A nanobody against a helix of an ATP-binding cassette domain

An aspartate stands out from the helix at the centre of this site, offering a charged hydrogen-bond acceptor beside a run of alanine, valine and glutamine. The target is an ATP-binding cassette domain-containing protein from Enterobacterales, possibly just one domain of it. Every structure and outcome here is a computational prediction, untested by experiment.

Target sequence: LGMVFQNFNLFPHMTVLANCTFALKLALRMAGAQAEAVARDYLQKVNVLDQAEKYPGELSGGQQQRVAIARALCLQ

Starting nanobody: QVQLVESGGGLVQPRGSLRLSCAASGFTLGNYAMSWYRQAPGKEREMVSTITSSGGYTNYSDSVKGRFTISRDNAKNTVYLHMNSLKPEDTAVYYCNAIFYPNGPWGQGTQVTVSS

The predicted pose of the binder on its target:
């Protein structure tokens, strides 16, 4: 399940934050408040936390790649 | 040896205040988001509050929002829960836990009792 999320593009109709929290809730059954905290921690590690409320279409390709990395790291 | 030790509980009157502490040993707390939980008699354990590893974002359950404040001091390897305007329904054993620590440690918890 984690590999499936790593291989897909970001969901374009979800925010950056929602892309990460959706993966945490679905794959790991994490509670919403905890999923948000974990997602924010990993988005900070890849230096795109300031884009958390934006949608993938508003990001540069490099920013999208870093969000995808953060999502994959959330799923370890 | 990995441990979490909760402290600061006690008996308090309604509308009183308490500060709970959660001290970690054997691992670096600052690497993890942390949550406080509570478990009242006859009820399931519930999440109360969560804080990111750096402390930059906090979240609260609706039942405690506006009354409780979570904070952390990563230099002291400690997380806090400042509880204000306490109510009898806040009576529970309170626990802290690190999110994503494999087989994460649970402490004994600390009892908070709010008298009527």
């Amino acid at each position: 399940l984690g590999m499936v999320f790593q291989n897909f593009n970001l969901f374009p109709h979800m925010t950056v934050l929602a892309n990460c929290t959706f993966a945490l809730k679905l794959a790991l059954r994490m509670a919403g408040a905890q999923a948000e905290a974990v997602a924010r921690d990993y988005l900070q590690k890849v230096n795109v936390l300031d884009q958390a409320e934006k949608y993938p279409g508003e990001l540069s390709g490099g920013q999208q790649q870093r969000v995808a990395i953060a999502r994959a790291l959330c799923l370890q | 040896q990995v441990q979490l030790v909760e402290s600061g509980g006690g008996l308090v009157q309604p509308r009183g205040s308490l500060r709970l502490s959660c001290a970690a040993s054997g691992f670096t707390l600052g690497n993890y988001a942390m949550s406080w939980y509570r478990q009242a008699p006859g009820k399931e354990r519930e999440m109360v509050s969560t804080i990111t590893s750096s402390g930059g974002y906090t979240n609260y359950s609706d039942s405690v929002k506006g009354r409780f404040t979570i904070s952390r001091d990563n230099a002291k390897n400690t997380v806090y829960l400042h509880m204000n305007s306490l109510k009898p329904e806040d009576t529970a054993v309170y626990y802290c836990n690190a999110i994503f620590y494999p087989n994460g440690p649970w402490g004994q918890g600390t009892q908070v009792t709010v008298s009527s």

Numbering runs sequentially along each chain, without an antibody scheme, which makes the aspartate target D41. Each design is compared with the parent, the best design so far.

The first replacement is T50V in CDR2, where the threonine only grazes target A33, Q34 and A37. It is predicted to improve binding and is carried forward. Valine sits firmly against all three. It has threonine's shape with a methyl for the hydroxyl, which probably suits the nonpolar alanines.

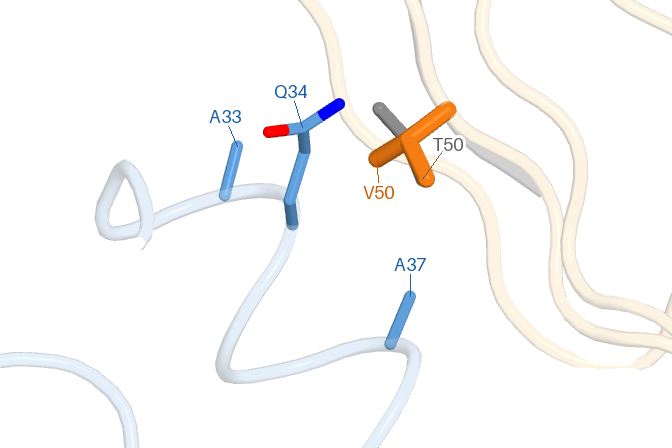
T50V beside target A33, Q34 and A37, with the old side chain gray, the new one orange and target residues blue. In every panel, a dashed line is a polar contact in that particular model; a bond that most other predictions lack is treated as absent in the text.

F100L changes a CDR3 phenylalanine that lies against target L24, L28, M30 and V38. Its predicted affinity comes out ahead, and it becomes the parent. Leucine reaches only M30 and V38, and binder V50 slips off Q34. The contacts do not explain the gain, though a smaller side chain may fit more easily.

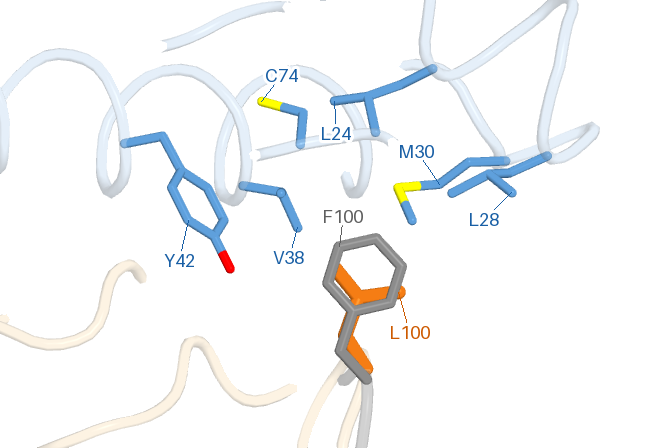
F100L with target L24, L28, M30, V38, Y42 and C74.

A33Y/S53H enlarges two binder residues: A33 in CDR1, which brushes target A37 and D41, and S53 in CDR2, which hydrogen-bonds to D41 through backbone and side chain. In the model, the pair strongly disfavors complex formation. No reliable pose emerges. The rings may crowd the helix, but neither can be blamed individually.

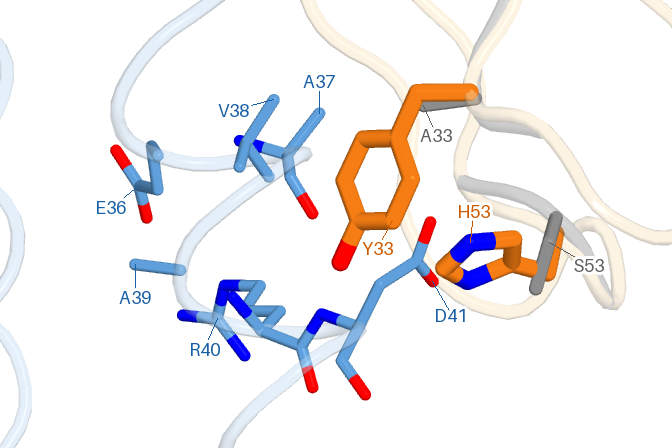
A33Y/S53H laid onto the parent's pose, with target E36 through D41.

T52G/S53R replaces the same serine and its neighbor T52, which rests on target A37 and D41. This makes for a much worse predicted binder, with no trustworthy placement. Arginine could in principle pair with D41, but losing the serine hydroxyl and the threonine side chain together may cost too much.

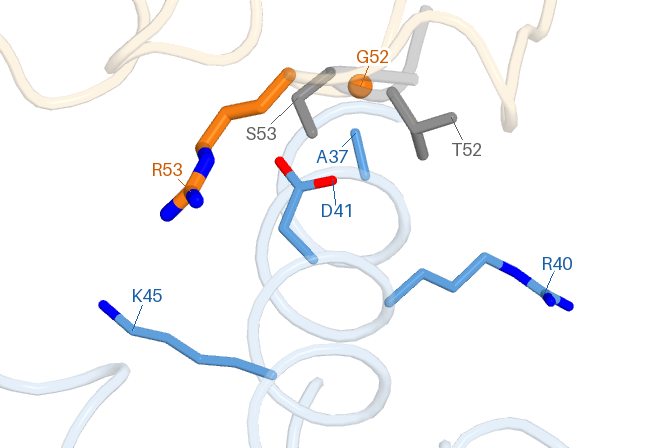
T52G/S53R with target A37, R40, D41 and K45.

S53G/Y57M removes the serine side chain and a CDR2 tyrosine that hydrogen-bonds to target E36 and covers E36, A37 and R40. The modelled variant looks far weaker. Its pose is uncertain, and the cost cannot be divided between the lost hydroxyl and the lost ring.

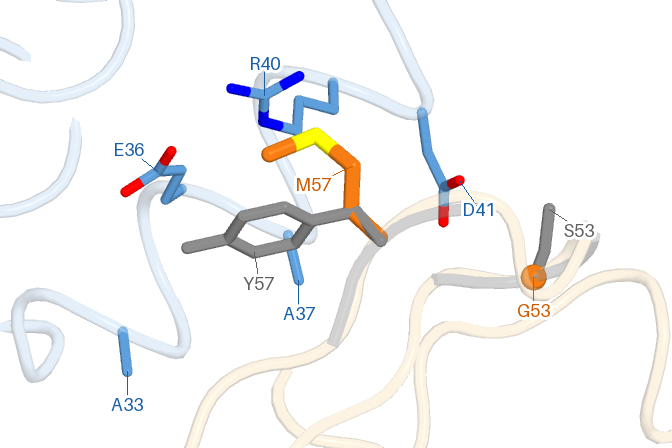
S53G/Y57M laid onto the parent's pose, with target A33, E36, A37, R40 and D41.

S53Y alters only the serine bonded to target D41. Binding is expected to suffer. Tyrosine keeps the backbone bond, leans on D41 and K45 and hydrogen-bonds to Q44, but the side-chain bond to D41 is gone. The new contacts apparently do not repay that loss.

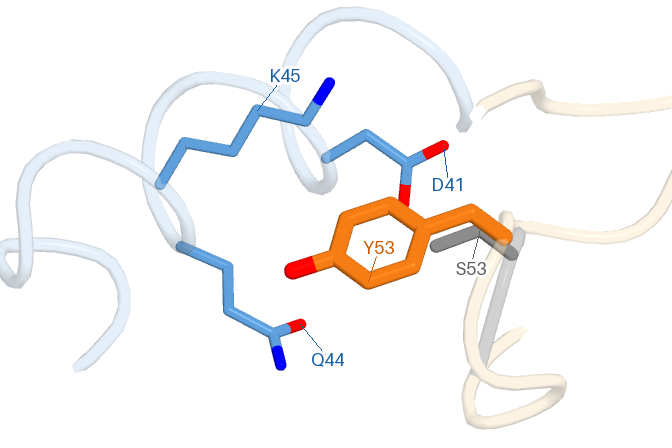
S53Y with target D41, Q44 and K45.

S53N puts a small amide in place of that D41-bound hydroxyl. Its computed affinity falls behind the parent's. Asparagine keeps the backbone bond, yet its side chain merely rests against D41. Polarity alone seems insufficient, and serine's short reach probably places the donor where the carboxylate needs it.

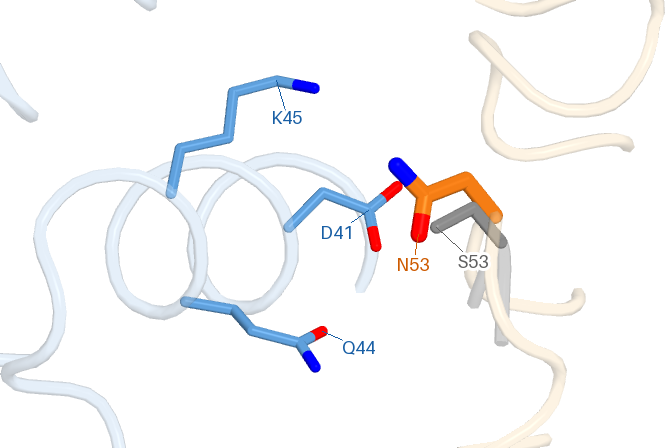
S53N with target D41, Q44 and K45.

S35H replaces a CDR1 serine that hydrogen-bonds to target Q34, as framework Y37 also does. The prediction is that it disfavors the complex. Histidine still bonds to Q34 and also presses against it, so the trouble may be bulk in a tight space.

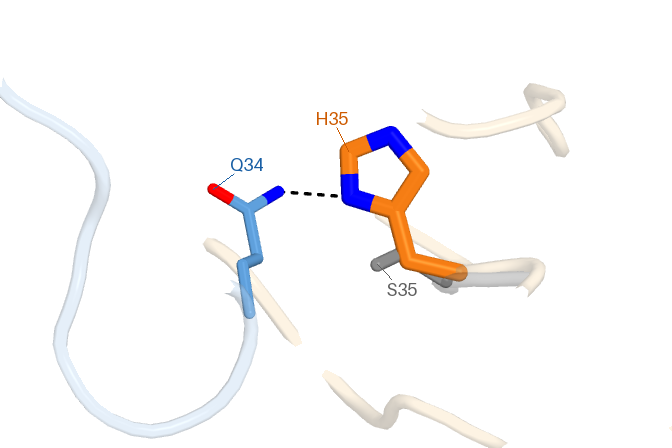
S35H with target Q34.

Y57N exchanges the tyrosine over target E36, A37 and R40 for a short polar residue. The result is a far poorer binder in the model, without a dependable pose. Asparagine can hydrogen-bond, but presumably cannot cover the surface the ring did.

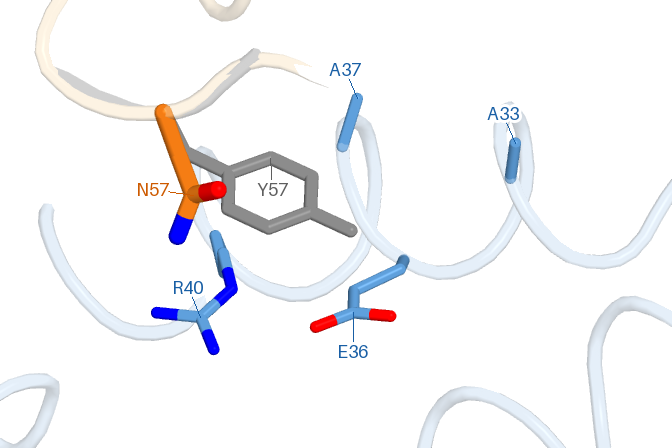
Y57N laid onto the parent's pose, with target A33, E36, A37 and R40.

Y57W gives the same position a larger ring, without the hydroxyl that bonds to target E36. The modelled variant appears stronger and becomes the parent. Tryptophan lies across E36, A37 and R40 with no hydrogen bond. Taken with asparagine, this suggests that what counts is a broad face over the alanine and the aliphatic stems of its charged neighbors.

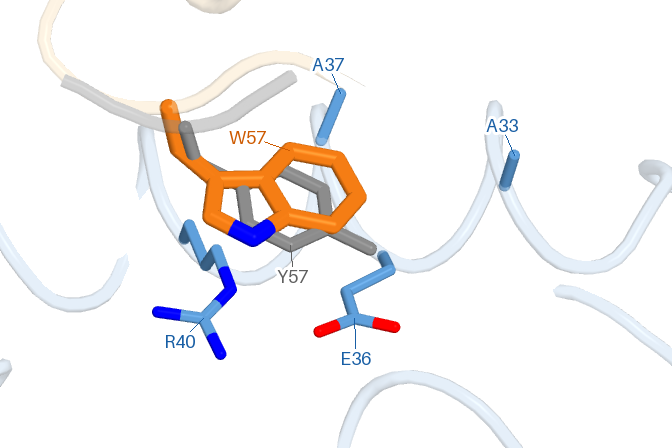
Y57W with target A33, E36, A37 and R40.

P102R changes a CDR3 proline with no lasting target contact. Predicted binding is essentially unaffected, so the parent stays. The arginine finds no steady partner either, and a new hydrogen bond from binder S54 to target Q44 brings no evident benefit.

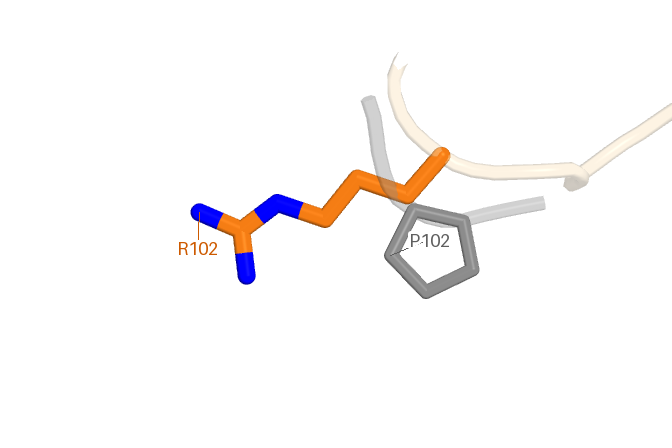
P102R, with no target residue close enough to draw.

S53Y returns on the W57 parent, again replacing the serine bonded to target D41. Its predicted affinity comes out behind. Tyrosine retains the backbone bond and touches D41 and K45, this time without bonding to Q44. The missing side-chain bond to D41 remains the likely cause.

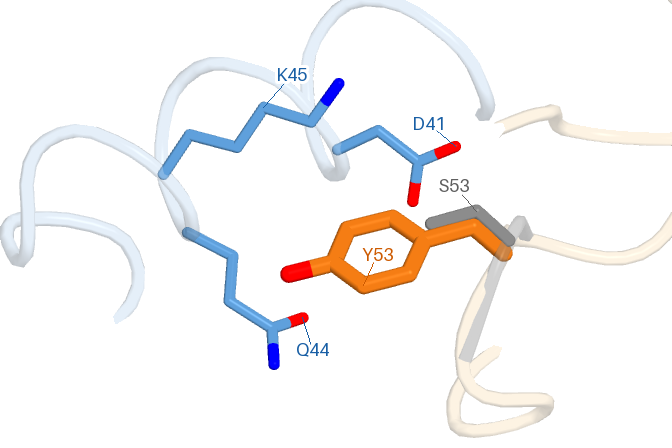
S53Y in the W57 background, with target D41, Q44 and K45.

L29F replaces a CDR1 leucine that makes no persistent contact with the target. It leaves modelled complex formation about the same and is not kept. Phenylalanine also stays off the interface. Elsewhere, binder M47 meets target Q34 while L100 leaves M30.

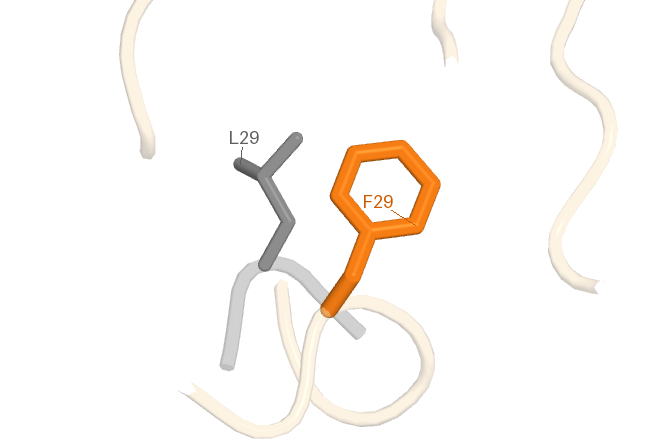
L29F, with no target residue near enough to show.

S35G/N59E removes the serine bonded to target Q34 and puts a charge on a CDR2 position that rests on target A33. The predicted binder is about as good as the parent, which stays. Glutamate still touches A33. Glycine loses Q34, but binder Y37 and V50 close against it. The serine's bond may therefore be dispensable, although the two replacements could be offsetting each other.

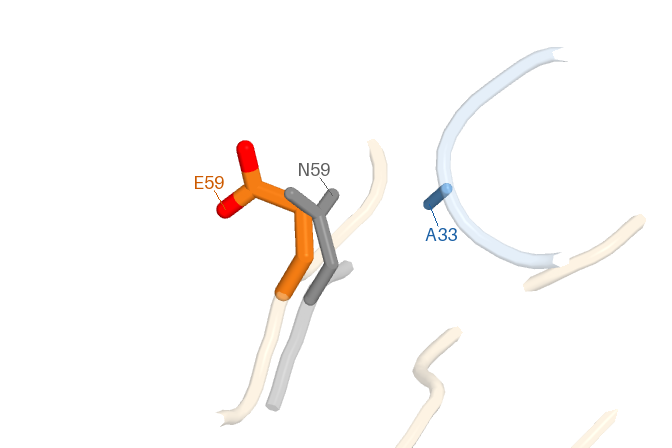
N59E from the S35G/N59E design, with target A33.

I99V/P102R shortens a CDR3 isoleucine lying against target M30, Q34 and V38, and again replaces the proline that has no steady contact. The modelled complex appears stronger, and both replacements are carried forward. Valine keeps the isoleucine's partners, while arginine now hydrogen-bonds to the backbone of target L28 and lies along M30, which binder L100 leaves. Binder A33 gains contact with target A37, and M47 and V50 with Q34. Since P102R alone was neutral, the smaller valine may let the loop settle and bring the arginine within reach, but I99V is never tested alone.

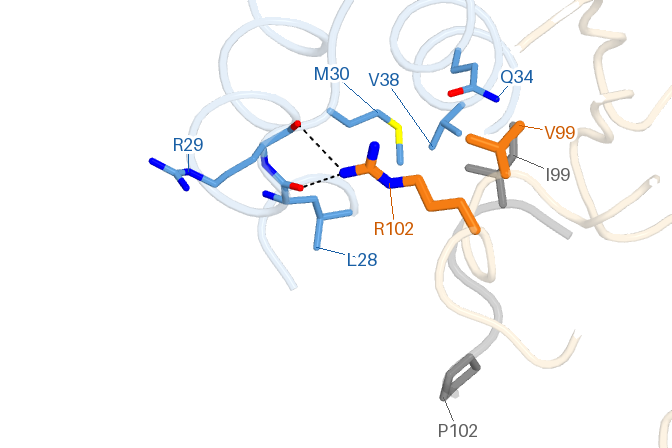
I99V/P102R with target L28, R29, M30, Q34 and V38.

V50T/T52S changes the valine against target A33 and Q34 and the threonine now against A37 and R40. Binding is predicted to be badly compromised. T50 only skims A33, Q34 and A37, and S52 scarcely reaches A37 and D41. Each loses a methyl group, probably loosening the fit to the helix. This agrees with the first design, though the share due to T52S is unknown.

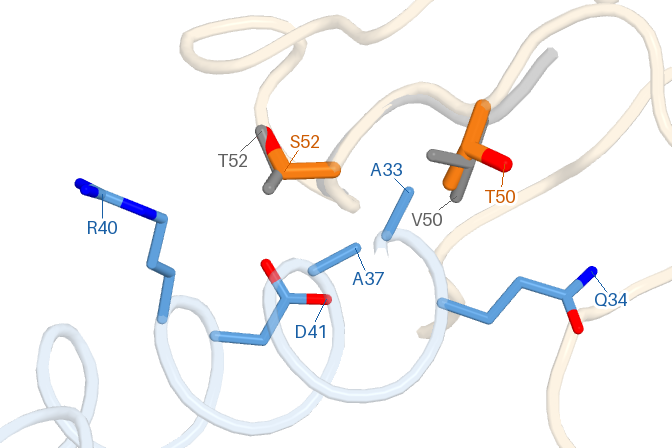
V50T/T52S with target A33, Q34, A37, R40 and D41.

L100Y puts a ring in place of the leucine, which by now touches only target V38. Its computed affinity trails the parent's. Tyrosine reaches L28, M30 and V38 and hydrogen-bonds to the backbone of C74 and Q76. However, binder A33 loses its hold on target A37 and D41, and T52 leaves R40. A ring here may shift CDR1 and CDR2 off the helix, which would also fit leucine's advantage over phenylalanine.

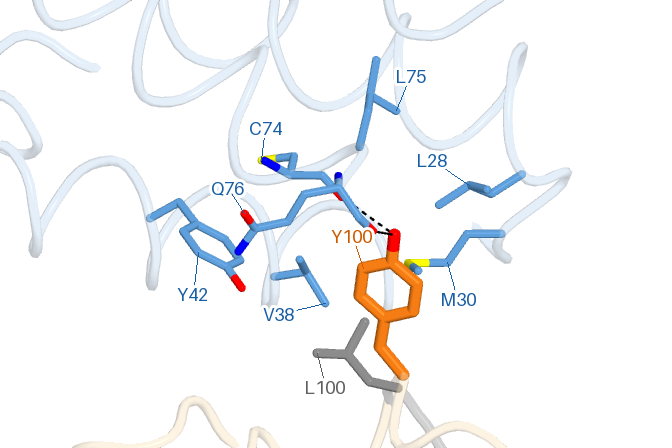
L100Y with target L28, M30, V38, Y42, C74, L75 and Q76.

S35I swaps the serine bonded to target Q34 for a branched hydrophobic residue. The model strongly disfavors this complex. Isoleucine touches Q34 without a hydrogen bond, binder M47 and V50 lose Q34, and binder A33 loses target A37. New contacts of T52 with D41 and L100 with M30 do not compensate. With histidine also unfavorable and glycine tolerated alongside N59E, crowding is the likeliest explanation.

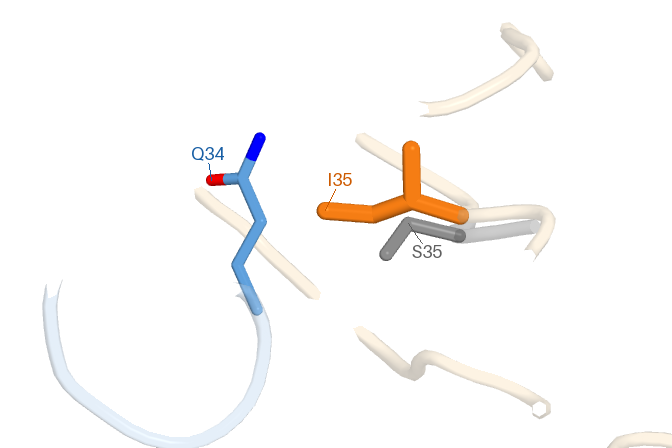
S35I with target Q34.

The best design overall carries T50V/Y57W/I99V/F100L/P102R. It is predicted to bind far better than the starting nanobody, and its interface is modelled with confidence.

Final sequence: QVQLVESGGGLVQPRGSLRLSCAASGFTLGNYAMSWYRQAPGKEREMVSVITSSGGWTNYSDSVKGRFTISRDNAKNTVYLHMNSLKPEDTAVYYCNAVLYRNGPWGQGTQVTVSS

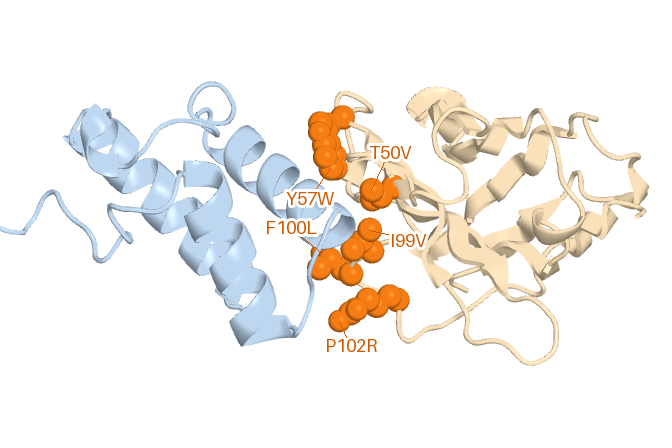
The final complex, with the target pale blue, the binder pale orange and side chains that differ from the start as orange spheres.

For this target, the predictions favor a close, largely nonpolar fit along the helix, anchored at D41. On the binder, that means serine at 53 to bond with the aspartate, valine at 50 against target A33 and Q34, threonine retained at 52 over A37, and a broad aromatic at 57, preferably tryptophan, across E36, A37 and R40. Binder position 35 should stay small, leaving room for target Q34 to bond with Y37. In CDR3 they favor modest aliphatic side chains at 99 and 100 against V38 and, together with V99, an arginine at 102 reaching the L28 backbone and M30.

They argue against bulk at 35, larger substitutes for S53, a short polar residue at 57, a hydroxyl at 50 and a ring at 100. Extra contacts are a poor guide here, since several designs add them and are still predicted to bind less well.